Biochemist: The target is the PNKP phosphatase domain-containing protein from Actinomycetes: MGLFLVDLDGTLALRDDNDPKVRKWHDWDRVGEDLPNLPVIEVVQALDAAAHMIVYLTGRPSVCRRQTNMWIDTHMGHIGELLLMREEGDYRPDHVVKRELYEQKILPVYGKPTAVLDDRNSVVKMWREELGLTVLQVAEGDF

The starting minibinder is: HPLSPPIQKLVDEMDAILANGGEPDAEYDKAIARIKAEGDFGDDDIETIKYAMSPSIFKEKARRQ

Co-folded model of the target and the binder:
């Protein structure tokens, strides 16, 4: 049994870039419209079925916490122990915020993860190079 | 975590535009494009600006008043 940290945007939740009506990146109150990334969700479902612990760790700002929780409930069901998000008023880069949340809220309580599922290059670089963690980079994300 | 004064100024300017009826998506996209083109900020600062200026955060701040 292990611990897996799982990102949302670009990992489990997708925006359809070919849809002219898709929410903009900054349109946080519409995150509930995001499409499920079925292949990655199936992997996480298999990890849960094998009794691995799942923790969602997202750079989304807390203004969309309710919509994010509803999306997880719809597409992931009861999978996942907790959701960690960027605090209100914290505008630092994603790689800074995620590292801090990990070091303060995950590592002291649950220890090092077996792996991290993420897509964003700057965050993947932080996980791999600064913290020496194993990352399953699910797609190339350079944003 | 307080914003640096240059970034706080940009956020205040965007908030004023939105409070005065500016169309959120169009004004945000235009502002981000201009800020990137001016070249005064590095990638980390650009990311901070994108979060802090987002229309959803403006709307939430206005709702809570």
């Amino acid at each position: 049994m292990g611990l897996f940290l799982v990102d949302l945007d670009g990992t489990l939740a997708l925006r359809d870039d070919n849809d002219p009506k898709v929410r903009k990146w900054h349109d946080w109150d519409r995150v509930g419209e995001d499409l499920p990334n079925l292949p990655v969700i199936e992997v996480v479902q298999a990890l849960d079925a094998a009794a691995h612990m799942i923790v969602y760790l997202t750079g989304r700002p807390s203004v969309c916490r309710r919509q994010t929780n509803m999306w997880i409930d719809t597409h992931m069901g009861h999978i996942g122990e907790l959701l960690l998000m960027r605090e209100e008023g914290d505008y630092r880069p994603d790689h800074v915020v995620k590292r801090e949340l990990y070091e303060q809220k995950i590592l002291p309580v649950y220890g090092k993860p077996t792996a991290v599922l993420d897509d964003r290059n700057s965050v993947v670089k932080m996980w791999r190079e600064e913290l020496g963690l194993t990352v399953l980079q699910v797609a190339e994300g350079d944003f | 975590h307080p914003l640096s004064p240059p970034i706080q100024k940009l956020v205040d300017e965007m908030d004023a535009i939105l409070a005065n009826g500016g169309e959120p998506d169009a004004e945000y996209d235009k502002a981000i494009a201009r800020i990137k083109a001016e070249g005064d900020f590095g990638d980390d600062d650009i990311e901070t600006i994108k979060y802090a200026m987002s229309p959803s955060i403006f709307k939430e701040k206005a709702r809570r008043q």

Where do they meet?

Structural biologist: Mainly along the binder's third helix, which lies against two largely loop stretches of the target, K24 to D29 and Y91 to H95. Every structure and effect here is computed rather than measured.

Biochemist: Call the best binder so far the template. Its D44 touches target P93 and hydrogen-bonds to H95, while its P55 rests on target H26. Does D44L+P55L match, exceed or fall short of its binding?

Structural biologist: It is predicted to fall short. L44 has no stable partner, and L55 moves to target P61, V63 and Y91. Binder I57 trades target Y91 for H26. Losing the aspartate's hydrogen bond may be the cost.

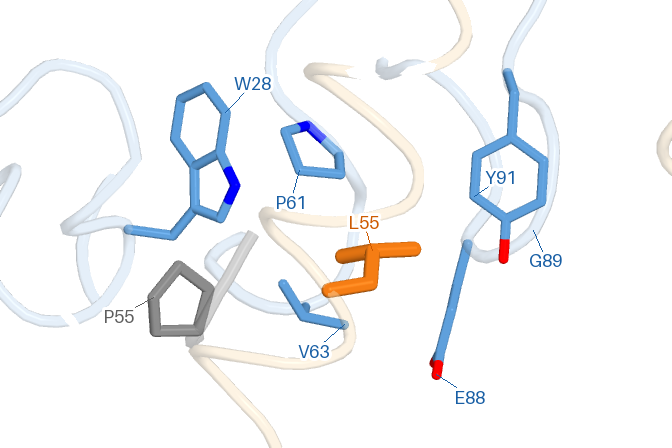
P55L near target P61, V63 and Y91, with the old binder overlaid on the new pose, the old side chain gray, the new orange and target residues blue. Throughout, dashed lines are the polar contacts of just the one model drawn; the text counts only contacts that most of the models share.

Biochemist: Is D44L alone expected to increase affinity?

Structural biologist: No, a large decrease is expected, with no reliable placement of the binder. Leucine cannot replace the side-chain bond to target H95, and P55L apparently cushions that loss.

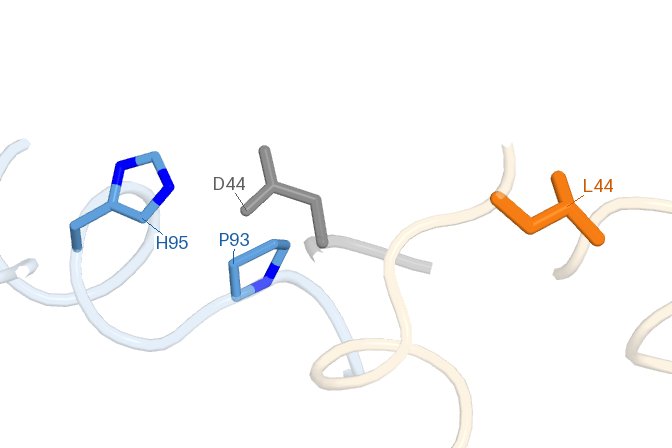
D44L overlaid on the earlier pose, beside target P93 and H95.

Biochemist: Binder L3 and A52 both touch target Y91. How does L3F+A52K alter the interaction?

Structural biologist: It is greatly diminished in the prediction, and the binder's position becomes uncertain. Either larger side chain could crowd that tyrosine.

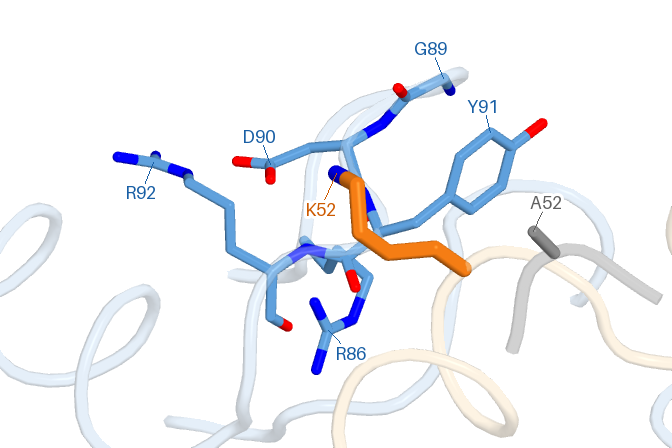
A52K overlaid on the earlier pose, near target R86, Y91 and R92.

Biochemist: Binder K50 lies against target W25. Any binding benefit from K50E?

Structural biologist: Yes, a predicted benefit, so this mutant becomes the template. Glutamate touches the same tryptophan, so the contacts don't explain the gain.

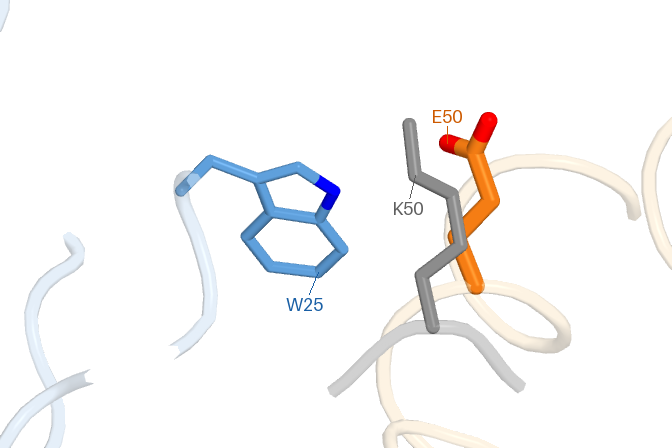
K50E beside target W25.

Biochemist: Would L3G, at the leucine touching target Y91, be worth keeping?

Structural biologist: No, predicted binding declines sharply. G3 makes no lasting contact, and binder D44 loses its packing against target H95. The leucine probably supplies a nonpolar surface that steadies this side of the interface.

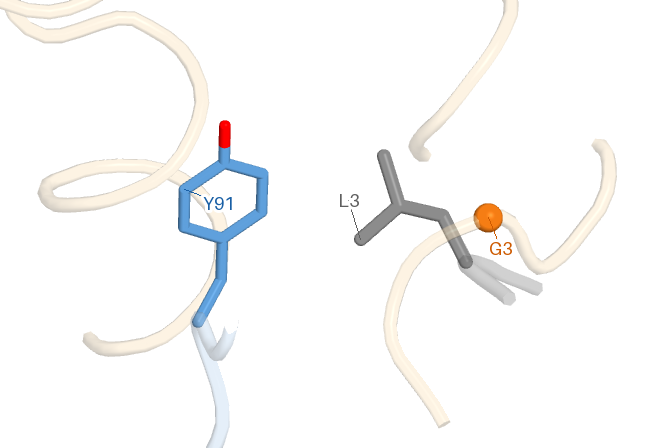
L3G beside target Y91.

Biochemist: Binder E47 touches target P93, bonds to the D94 backbone and forms a salt bridge with R120. Binder S54 meets target H26. Does E47K+S54Y improve, impair or maintain binding?

Structural biologist: It likely impairs it severely, and no convincing complex is predicted. Lysine could repel target R120, or tyrosine could be too bulky.

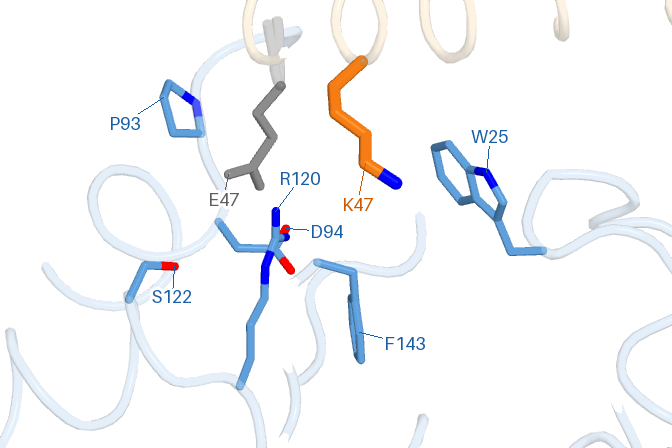
E47K near target P93, D94 and R120.

Biochemist: Binder A19, in the first helix, has no stable target contact, while S54 has target H26. How does A19D+S54G compare with the template?

Structural biologist: Its computed binding exceeds the template's, and both swaps carry forward. G54 only grazes target H26, which loses its contacts with binder P55 and S56 but gains a hydrogen bond from binder D25. Binder E47 adds packing against target R120. Removing a side chain may let the helices resettle, though neither swap is tested alone.

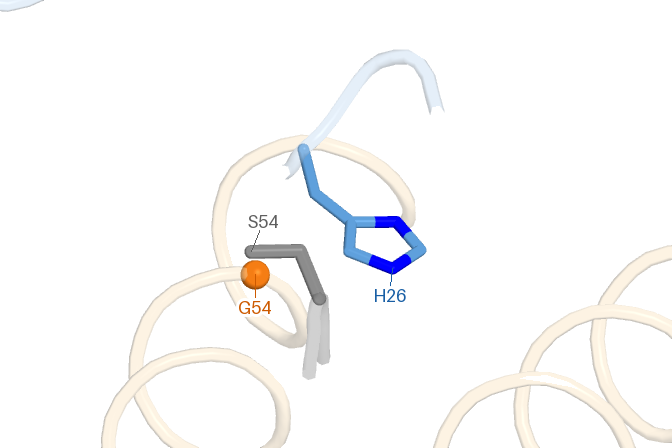
S54G beside target H26.

Biochemist: Binder L3 touches target Y91, and binder K61 now pairs with target D27. Should L3F+K61H raise affinity?

Structural biologist: No, a steep drop is expected, without a dependable pose. Phenylalanine may fit poorly, and mostly neutral histidine would weaken the salt bridge. Both L3F mutants fare badly, but each carries another swap.

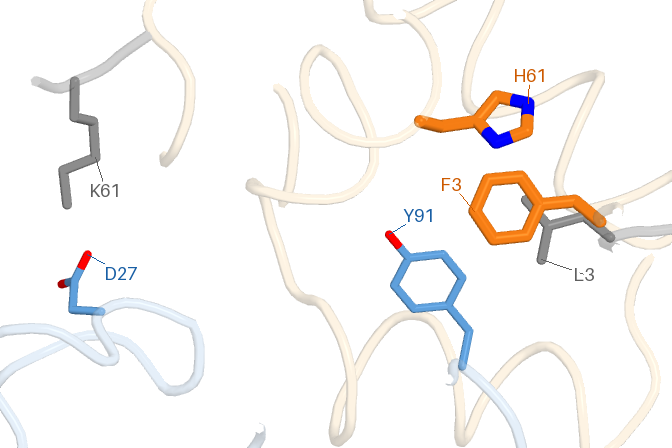
L3F+K61H overlaid on the earlier pose, with target Y91 and D27.

Biochemist: Binder H1 packs against and hydrogen-bonds to target R92, and binder Y28 lies on target H26. What does H1M+Y28R do to the interaction?

Structural biologist: The modelled interaction is much weaker, and its geometry unresolved. Methionine would forfeit histidine's hydrogen bond, and arginine the aromatic packing. Either could matter.

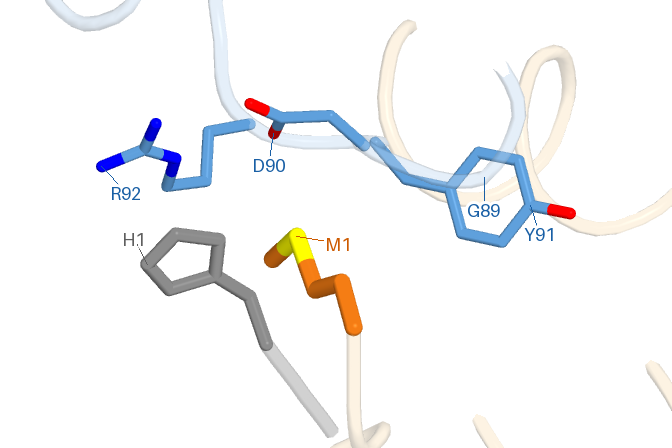
H1M overlaid on the earlier pose, near target Y91 and R92.

Biochemist: Binder D25 touches target K24 and bonds to H26, close to the like-charged D27. Binder F58 touches target D29. Any benefit from D25H+F58A?

Structural biologist: None. It's a major predicted liability, leaving no trustworthy pose. Losing the aspartate's bond or the ring's packing may outweigh any relief of charge repulsion.

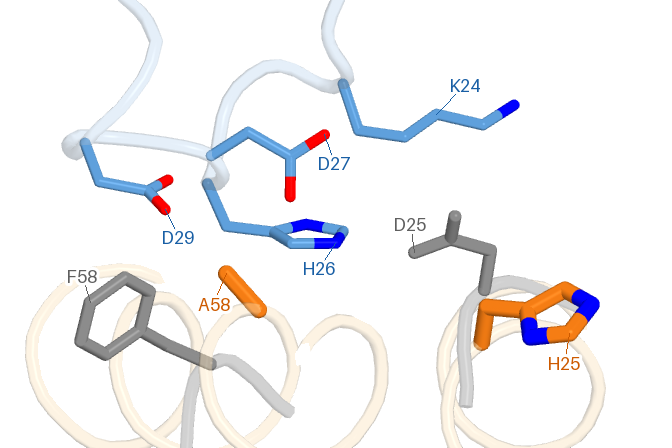
D25H+F58A overlaid on the earlier pose, with target K24, H26, D27 and D29.

Biochemist: Binder G54 skims target H26, and binder P55 now rests on target Y91. Is G54Y+P55K worth adopting?

Structural biologist: No, computed binding falls steeply, with no clear docking arrangement. Tyrosine at 54 again accompanies a large loss, which suggests limited room, although the lysine could also be responsible.

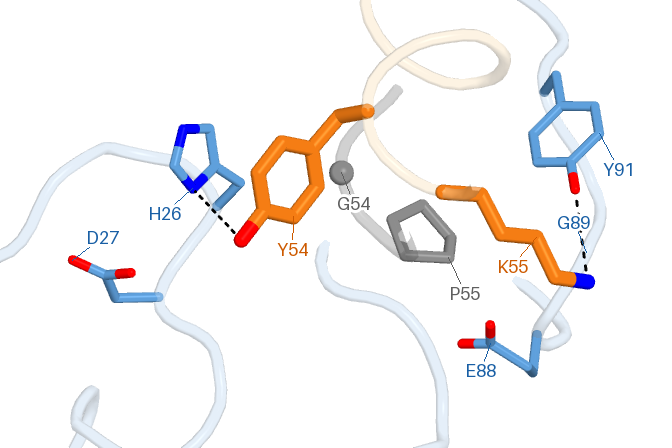
G54Y+P55K near target H26, D27 and Y91.

Biochemist: Binder T48 and A52 both contact target Y91, with T48 also bonding to its backbone. What's your estimate for T48S+A52G?

Structural biologist: Binding is predicted to suffer badly, and the placement is unreliable. Serine keeps a hydroxyl, but each swap removes a methyl group, probably thinning the packing. Glycine may also loosen the helix.

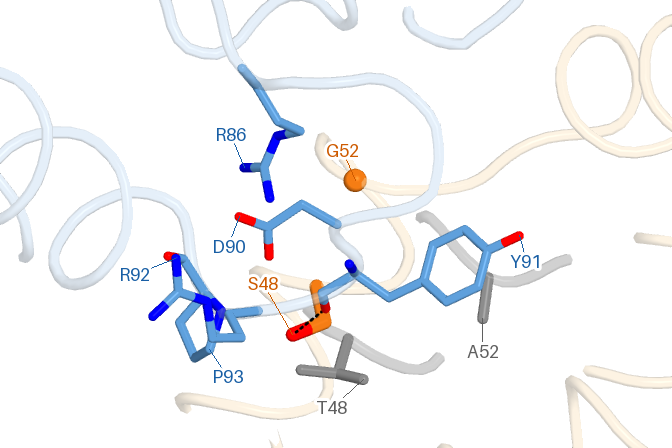
T48S+A52G near target Y91, R92 and P93.

Biochemist: Take binder L3, on target Y91, and binder E47, held by target R120 and the D94 backbone. Does L3E+E47I beat, equal or trail the template?

Structural biologist: It trails far behind in predicted binding, with no credible pose. One swap puts charge into a nonpolar contact and the other removes a salt bridge, so both are plausible causes.

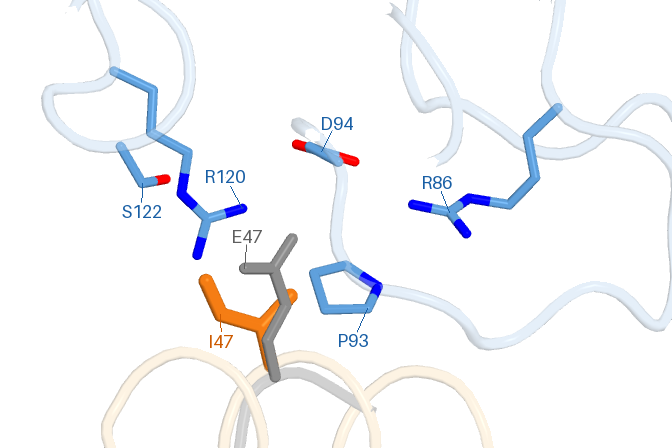
E47I overlaid on the earlier pose, near target P93, D94 and R120.

Biochemist: Binder P55 touches target Y91, and binder F58 target D29. Is higher affinity expected from P55D+F58Y?

Structural biologist: Yes, an increase is expected, making this the template. D55 keeps the packing on target Y91 and adds a hydrogen bond to it, while Y58 spreads across target W28, D29 and V63. The new bond, the broader packing or both may help.

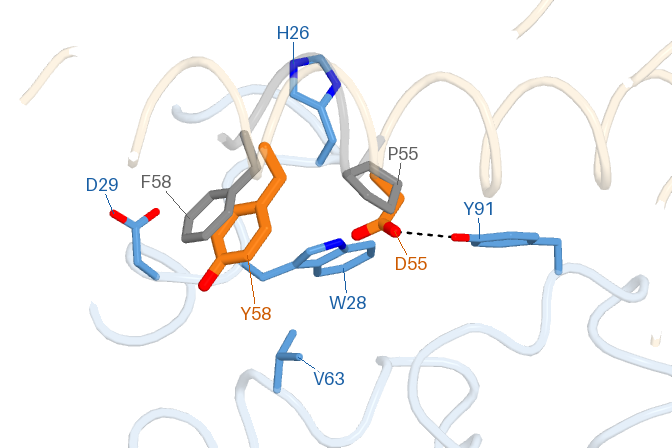
P55D+F58Y with target W28, D29, V63 and Y91.

Biochemist: How does D55G+K61R change things, given that bond to target Y91 and the lysine's salt bridge to target D27?

Structural biologist: The predicted interaction is diminished. R61 preserves the bridge, but G55 only brushes target W28 and Y91. That points toward the missing aspartate without isolating it.

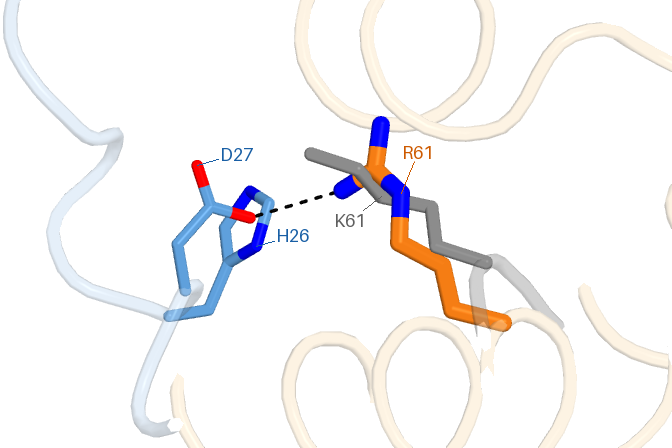
K61R near target H26 and D27.

Biochemist: Binder Y51 sits among target W25, W28, R86, Y91 and D94, bonding to R86, D94 and the G59 backbone. Any gain from Y51L?

Structural biologist: No real benefit or harm is predicted, so the template stays. L51 touches only target Y91, and the contacts don't explain why losing so much costs so little.

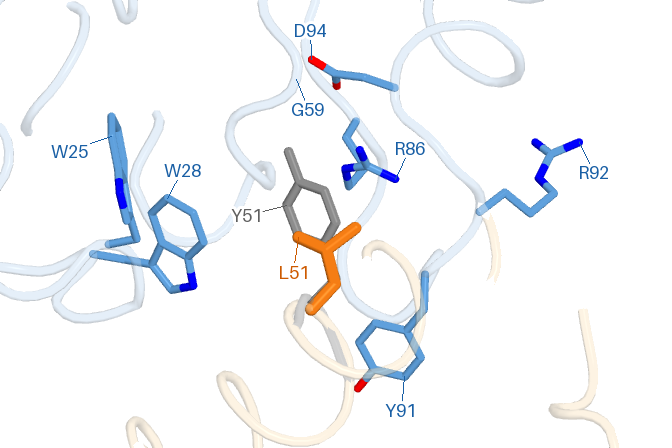
Y51L among target W25, W28, R86, Y91 and D94.

Biochemist: Which design is best overall?

Structural biologist: The one carrying A19D+K50E+S54G+P55D+F58Y, predicted to bind far better than the start: HPLSPPIQKLVDEMDAILDNGGEPDAEYDKAIARIKAEGDFGDDDIETIEYAMGDSIYKEKARRQ

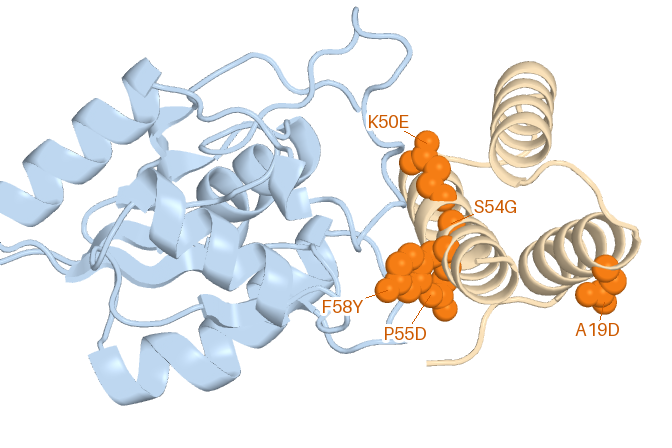
The final complex, with the target pale blue, the binder pale orange and side chains changed from the start as orange spheres.

Biochemist: So what does this target want from a binder?

Structural biologist: The predictions favor surrounding target Y91 with compact packing groups, binder L3, T48 and A52, plus a hydrogen-bond partner, D55. They also favor acids at binder 44 and 47, facing target H95 and R120. Across the site, the favored design sets binder D25 and Y28 against target H26, Y58 against target W28 and V63, and a positive charge at 61 opposite target D27. It stays small at 54 and prefers glutamate to lysine at 50, while 51 accepts tyrosine or leucine.

The clearest things to avoid are glycine at 3 and leucine at 44, each tested alone. Paired swaps warn, less certainly, against bulk at 3, 52 or 54, trimming 48 and 52, and giving up the polar contacts at 1, 25, 47 or 55.